Nanobody design against a Clostridium CdiA-CT domain

Our target is a bacterial CdiA-CT RNase A domain-containing protein from Clostridium.

Target sequence: MDEELLQRLASNSKITATSIFTDDIMADFVVNSALKDSGNVTKINNWLSNGEKGNLPISYTGDKIIGRGVQQGSNVVENFKNAKIILKNNGKGGFNILTSYPAK

Starting nanobody, numbered sequentially along the chain: QVQLVESGGGSVQAGGSLRLSCAASGNTSSIKLMGWFRQAPGKEREGVAALNTDSGTTYYADSVKGRFTVSLDNAKNTVYLQMNSLKPEDTALYYCAATNDVDDLRPFNELLYSYWGQGTQVTVSA

Co-folded model of the target and the binder:
């Protein structure tokens, strides 16, 4: 996990930060929890009903460590409890998960 | 929905200056981060500068620090990119983009941005 984070930064100086979930089970839990959150459900429903074609970022906020990340120019890998999930409108009245990652 | 319209592109000699404008219209009160991206021929699009509309915090790519300045006129819902000391390598199609979310760690993550302009061309001759 930490080795992969440092390799990502070393291989691309244009990336300002990188992060990874502790495992796939945690990633699935975080994404599913974000999709059930009432505030996020409202955002998703408005986004779909308005016919917006751009991506929709939604947030997960939690009390437990769900991942780790590091900023470019830092040696310090940090623990994260929160995440962002980015949705893409599928053009058919629904959406796909475009990406998700731990965040501050 | 938000619409973004860029203007101010053009041709200039190296060492010159240009000011790009991006006028936002529609549901602009929801915008939290506005950014400038650019794409040179044969290259991937890259972040140039971004501004958090709530805090005023600005972000710059290393290649433009000290030369470019991003600013916001809230009364006009317009973000500007002042480009000074222009170099031939600044030649690109420049895009304005906006999102209702902020990522201080990844201000140039293109996937975060929900709204994009059509772009304005900047050409810097040697």
């Amino acid at each position: 996990m930490d080795e992969e984070l440092l390799q990502r930064l070393a291989s691309n100086s244009k990336i300002t930060a990188t992060s990874i979930f502790t495992d796939d089970i945690m990633a699935d839990f975080v994404v599913n929890s974000a999709l059930k959150d009432s505030g996020n459900v409202t955002k998703i429903n408005n986004w779909l009903s308005n016919g917006e074609k751009g991506n929709l970022p939604i947030s997960y906020t939690g009390d437990k460590i769900i991942g780790r990340g590091v900023q470019q120019g830092s040696n310090v890998v940090e623990n994260f409890k929160n995440a962002k999930i980015i949705l893409k409108n599928n053009g058919k009245g629904g959406f796909n998960i475009l990406t998700s990652y731990p965040a501050k | 929905q938000v619409q973004l319209v860029e203007s101010g592109g053009g041709s200039v000699q190296a060492g010159g200056s240009l000011r790009l404008s991006c006028a936002a219209s529609g549901n602009t009160s929801s915008i939290k981060l506005m950014g400038w991206f650019r794409q040179a021929p044969g290259k991937e699009r890259e972040g140039v500068a971004a501004l958090n509309t709530d805090s005023g915090t600005t972000y710059y790519a290393d290649s433009v620090k000290g030369r470019f300045t991003v600013s916001l006129d809230n009364a006009k819902n317009t973000v500007y990119l002042q480009m000074n000391s222009l170099k031939p390598e600044d030649t690109a199609l420049y895009y304005c983009a906006a999102t209702n979310d902020v990522d201080d760690l990844r201000p140039f993550n293109e996937l975060l941005y929900s709204y994009w302009g059509q772009g304005t061309q900047v050409t810097v001759s040697a």

Every structure and binding effect here is a computer prediction, presumably a reasonable guess, but never a measurement.

We begin with the L105->T, L111->Y, S114->H variant — a drop, predicted to bind far worse. In the starting design, our template, these CDR3 residues all meet the target: L105 rests against A17, Q71, F80 and K104, L111 against I86 and L98, and S114 hydrogen-bonds to N55's backbone. The mutant has no reliable placement, so we cannot single out a replacement.

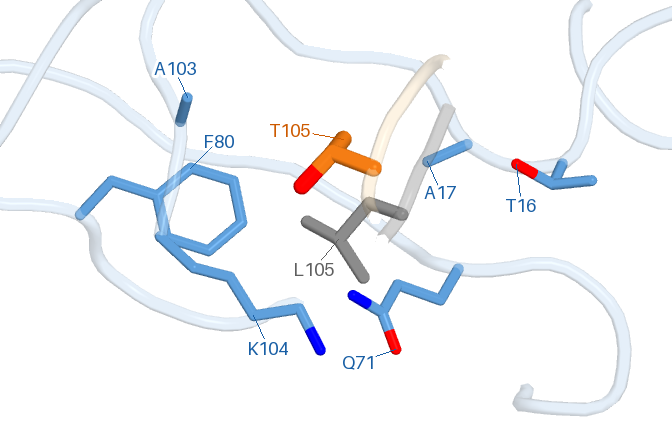
L105->T beside target A17, Q71 and F80, with the old side chain gray, the new one orange and target residues blue. The close-ups each come from a single predicted structure, whose polar contacts are dashed; a bond that most other predictions lack is treated as absent in the text.

The combined R106->F, E110->P, S114->R substitution enhances predicted affinity and becomes the template. F106 gives up arginine's hydrogen bonds to target S19 and P102 but lies against A17, T18, S19 and Y101. R114 trades serine's hydrogen bond for a salt bridge with target E52, and leans on N55 and L56. Position 110 makes no lasting contact either way, while binder N100 newly engages target P57. Ring packing and charge pairing may both help.

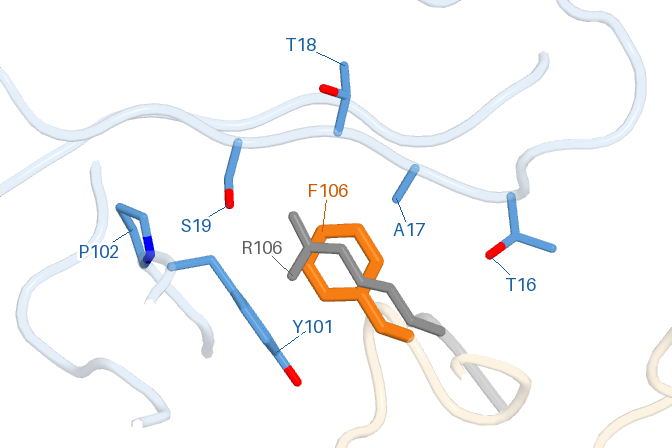
R106->F near target A17, T18, S19 and Y101.

What is modeled next is D101->P, F106->Y, L111->M, and it appears to impair binding severely. No dependable complex emerges. Proline cannot keep the aspartate's salt bridge to target K84 or hydrogen bond to S59, a plausible cost, though the other replacements may matter too.

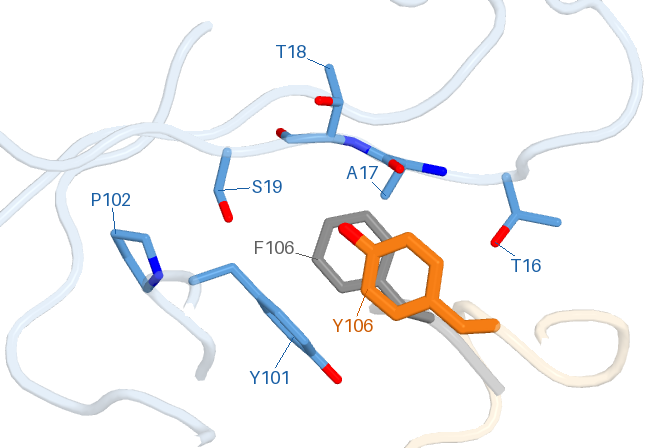
F106->Y near target A17, T18 and Y101.

The L105->Y, L111->G, Y115->W variant — expected to bind worse, so we drop it. Y105 reaches further, hydrogen-bonding to the backbone of target G69, V70 and Q71, and W115 still bonds to E52. But G111 only grazes target N55 and I86, and the binder loses its hydrogen bonds to P57 and S59. Those losses may outweigh the tyrosine's gains.

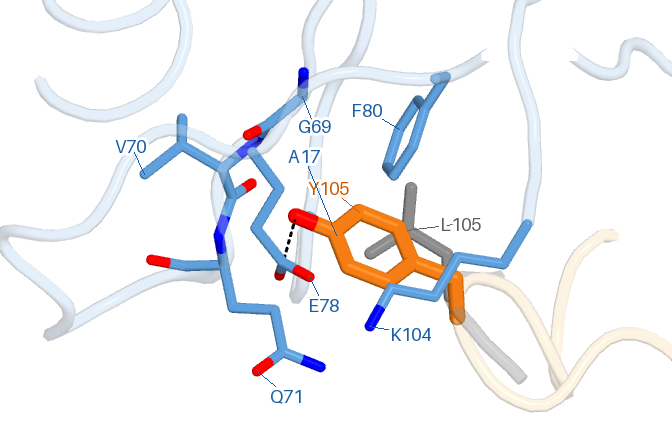
L105->Y near target G69, V70, Q71 and F80.

The D103->E, F106->L, L112->M substitution sharply reduces predicted affinity. In the template, D103 hydrogen-bonds to target Y101, F106 lies against that same tyrosine, and L112 touches P57. These replacements look conservative, yet together they leave no trustworthy pose to explain the result.

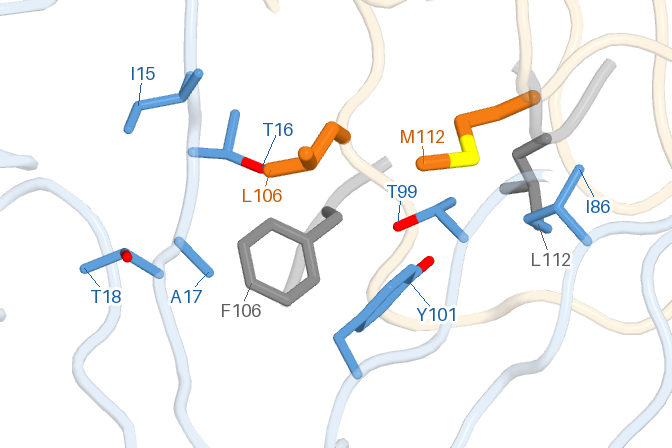
F106->L and L112->M with target A17, T18, I86 and Y101.

Now we model R114->L alone, and it appears to impair binding greatly. Leucine cannot form the salt bridge to target E52, and the complex becomes uncertain. That suggests this template depends on the arginine.

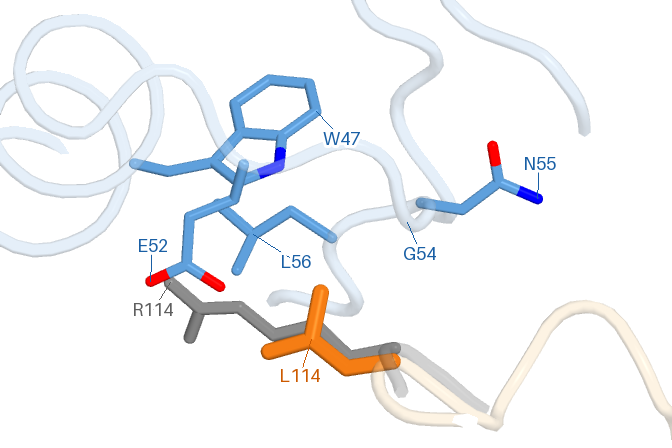
R114->L near target E52, N55 and L56.

The R114->F variant — another drop, predicted to bind far worse. Again there is no convincing pose. An aromatic ring apparently cannot replace a long, charged side chain beside target E52.

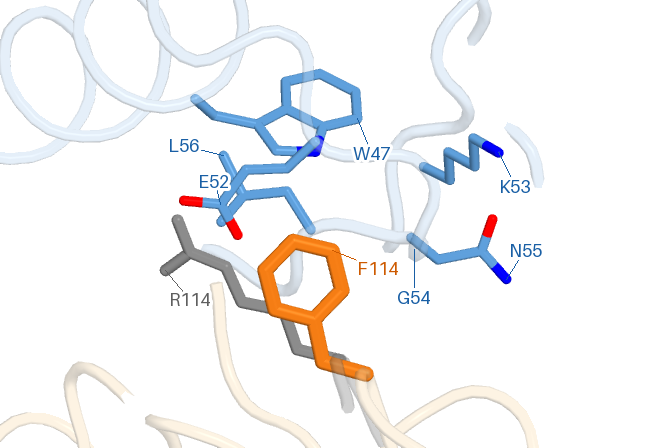
R114->F near target W47, E52 and L56.

The L105->I, L111->I, L112->N substitution greatly reduces computed affinity. I105 loses target Q71 while gaining K104, I111 loses I86, and N112 leaves P57 to hydrogen-bond with Y101. Binder N100 and Y115 also lose their hydrogen bonds to the target, so the loop may be seated less well overall.

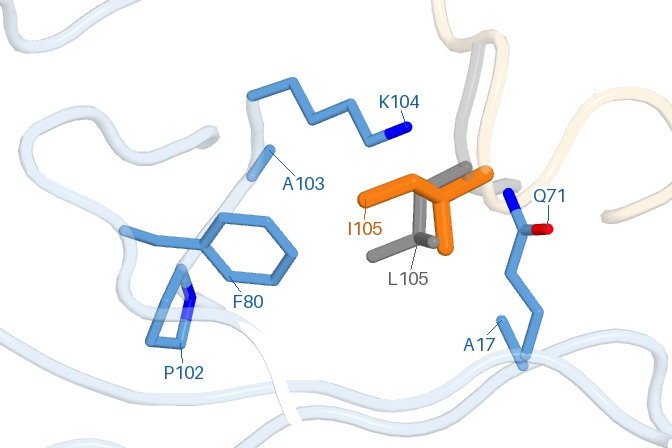
L105->I near target A17, Q71 and F80.

Here we model F106->W, L112->A, R114->K, which appears to weaken binding drastically. Tryptophan adds bulk by target Y101, alanine offers less to P57, and lysine keeps the charge that could pair with E52. With no credible pose, we cannot say whether lysine alone would serve.

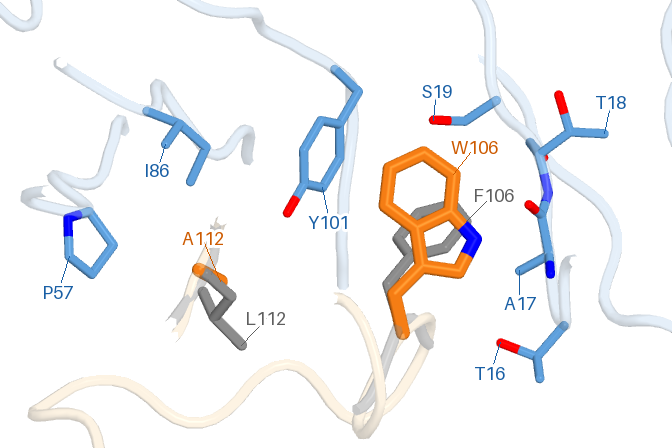
F106->W and L112->A with target T18, P57 and Y101.

The N100->M, D101->L, R114->T variant — predicted to bind worse, and dropped. M100 exchanges a hydrogen bond to target P57 for contact with L56. L101 still sits against target K84 but cannot pair with its charge, and T114 bonds to N55's backbone instead of reaching E52. Losing these salt bridges is a likely cost.

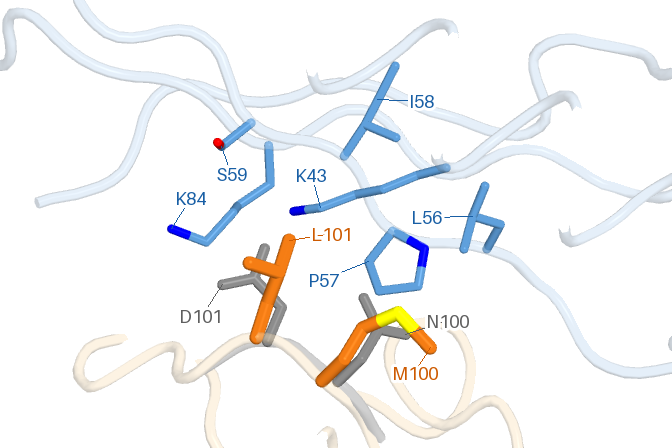
D101->L and N100->M near target P57, S59 and K84.

The L105->S substitution enhances predicted affinity, and we carry it forward. Leucine lay against target A17, Q71 and F80, with its backbone bonded to T16. Serine instead hydrogen-bonds to Q71 and the backbone of K104, and pairs backbone to backbone with Q72. Next door, binder F106 gains target V70, Q71 and A103. A small polar residue seems to make bonds of its own while leaving room for the ring.

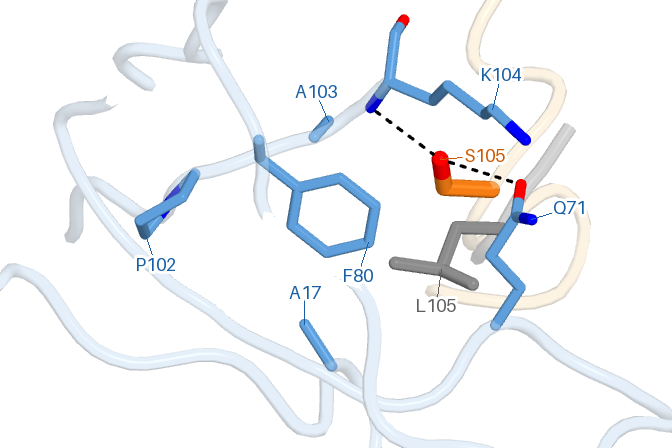
L105->S near target Q71, F80, A103 and K104.

What is modeled in this case is V102->D, F106->S, N109->Y, and it appears to impair binding badly. The nanobody shifts on the target. D102 loses valine's backbone bond to K84, S106 exchanges the ring's broad patch for I15, and Y109 moves toward K14 and I15, touching Y101 without asparagine's hydrogen bond. Any of these could unseat the loop.

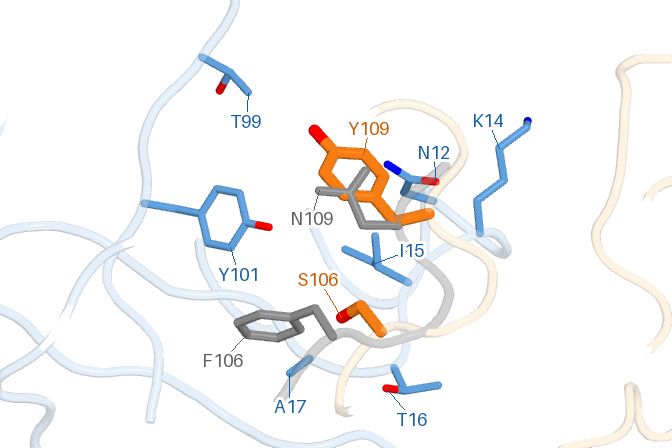
F106->S and N109->Y near target K14, I15 and Y101.

The N109->D variant — a drop, expected to bind far worse. Asparagine touches target T16 and hydrogen-bonds to Y101, whereas aspartate hardly reaches that tyrosine. Binder V102 and D103 lose their hydrogen bonds to the target too. The shape is nearly identical, so the added charge or the lost amide donor is probably responsible.

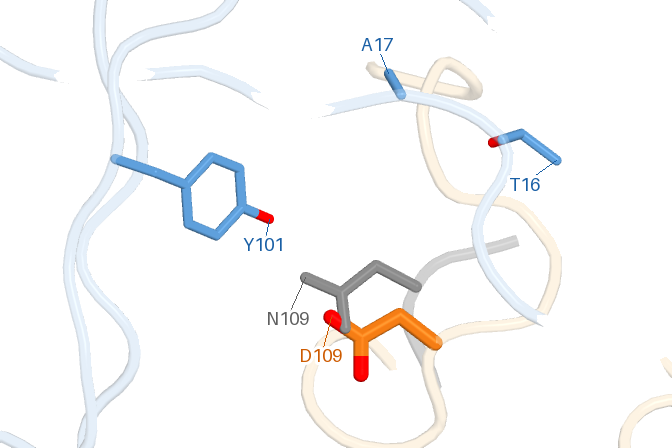
N109->D near target T16 and Y101.

The S55->D, D101->E, L111->N substitution raises predicted affinity, giving us a new template. Binder position 55, in CDR2, has no steady contact before or after. E101 keeps the bonds to target K84 and S59, and adds a salt bridge to K43 and contact with I58. N111 retains the backbone bond to target N55, stays against L98 and picks up I86. Glutamate's longer reach is an attractive explanation, but it is not tested alone.

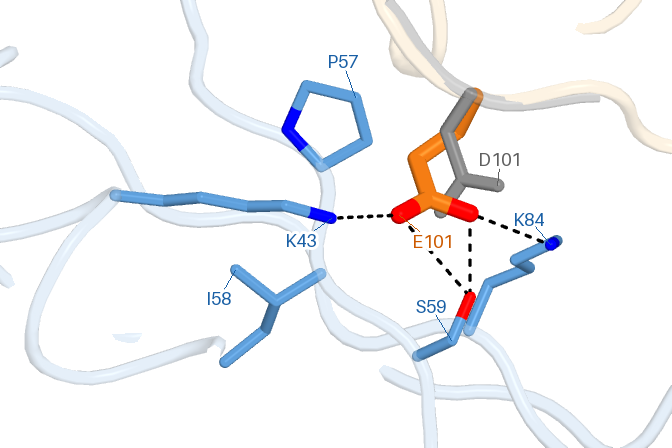
D101->E near target K43, S59 and K84.

We next model R114->I, and it appears to impair binding heavily. Isoleucine touches target G54 and P57 but forfeits E52, and binder N100 loses its hold on P57. As with leucine and phenylalanine, a hydrophobic side chain seems a poor exchange for the salt bridge.

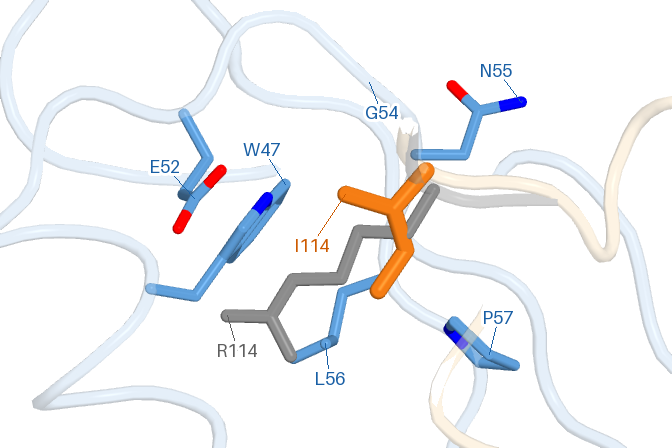
R114->I near target E52, G54 and P57.

The T99->I variant — predicted to bind far worse, so it goes. This CDR3 threonine only brushes target P57, yet the mutant has no reliable pose. The contacts do not explain that; perhaps threonine supports the loop's shape.

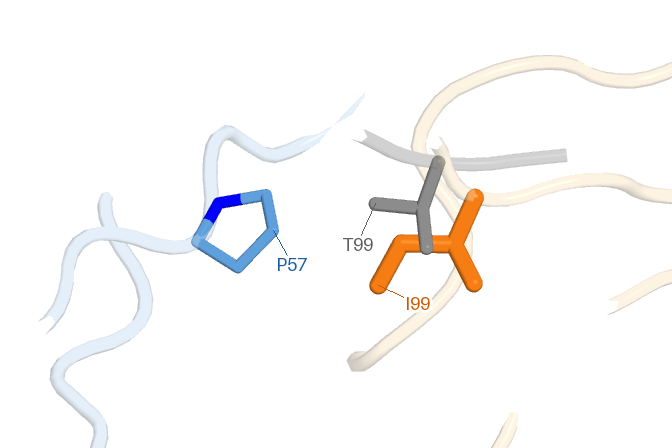
T99->I near target P57.

The N100->E, E101->T, N109->Y substitution strongly reduces modeled affinity. E100 lets go of target P57, T101 loses the bonds to K43, K84 and S59, and Y109 touches Y101 without hydrogen-bonding to it. So much polar pairing disappears that the cost may well be shared.

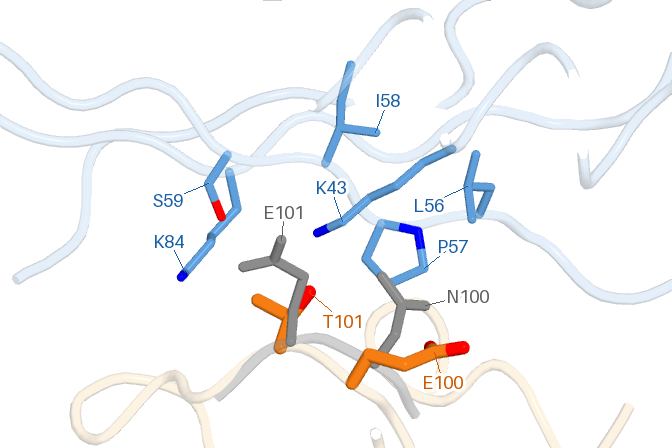
E101->T and N100->E near target K43, P57 and K84.

What is modeled here is S105->E, F106->I, N111->D, and it appears to weaken binding greatly. E105 gains a salt bridge to target K104 but loses the backbone pairing with Q72. I106 keeps only A17 and Y101 from the ring's patch, while D111 preserves asparagine's contacts. The new charge pair apparently cannot make up for what is lost.

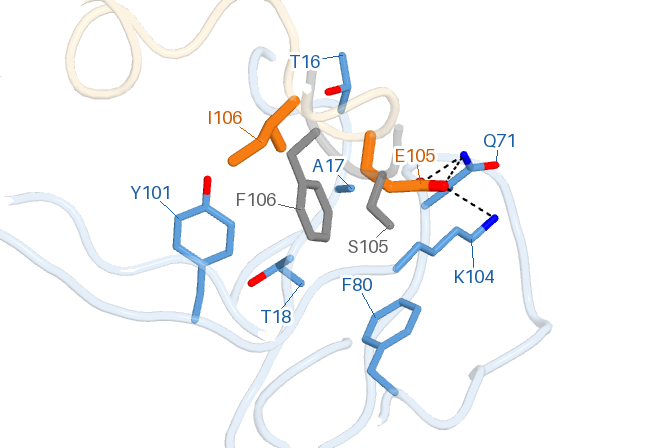
F106->I and S105->E near target A17, Q71, Y101 and K104.

The best design, then, carries S55->D, D101->E, L105->S, R106->F, E110->P, L111->N and S114->R. It is predicted to bind far better than the start, with a confidently modeled interface.

Final sequence: QVQLVESGGGSVQAGGSLRLSCAASGNTSSIKLMGWFRQAPGKEREGVAALNTDDGTTYYADSVKGRFTVSLDNAKNTVYLQMNSLKPEDTALYYCAATNEVDDSFPFNPNLYRYWGQGTQVTVSA

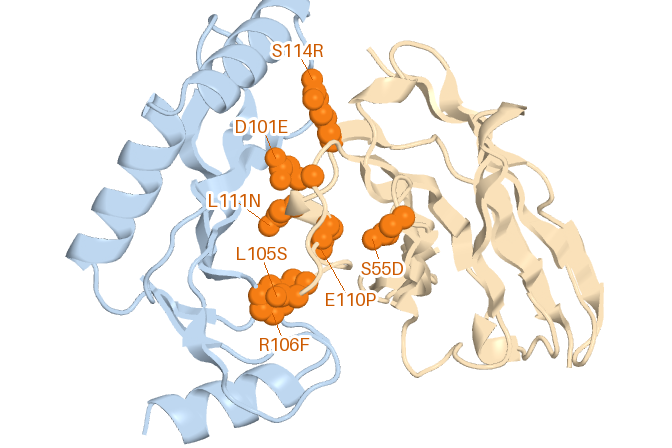
The final complex, with the target pale blue, the binder pale orange and side chains that differ from the start as orange spheres.

So what does this target want? The predictions favor an interface carried by CDR3, with an acidic residue at binder position 101, glutamate in our best design, facing target K43 and K84, and arginine at 114 facing E52. They favor a small polar serine at 105 by target Q71 and Q72, beside a phenylalanine at 106 spread over A17 to S19, V70 and Y101. Binder D103 and N109 supply hydrogen bonds to target Y101, and N100 to P57. The backbones of 102 and 111 bond to target K84 and N55, with either leucine or asparagine accommodated at 111.

The clearest things to avoid, each predicted from single replacements, are hydrophobic residues at 114, aspartate at 109 and isoleucine at 99. Giving up F106 or the acid at 101 also looks unfavorable, though we see that only in combination with other changes.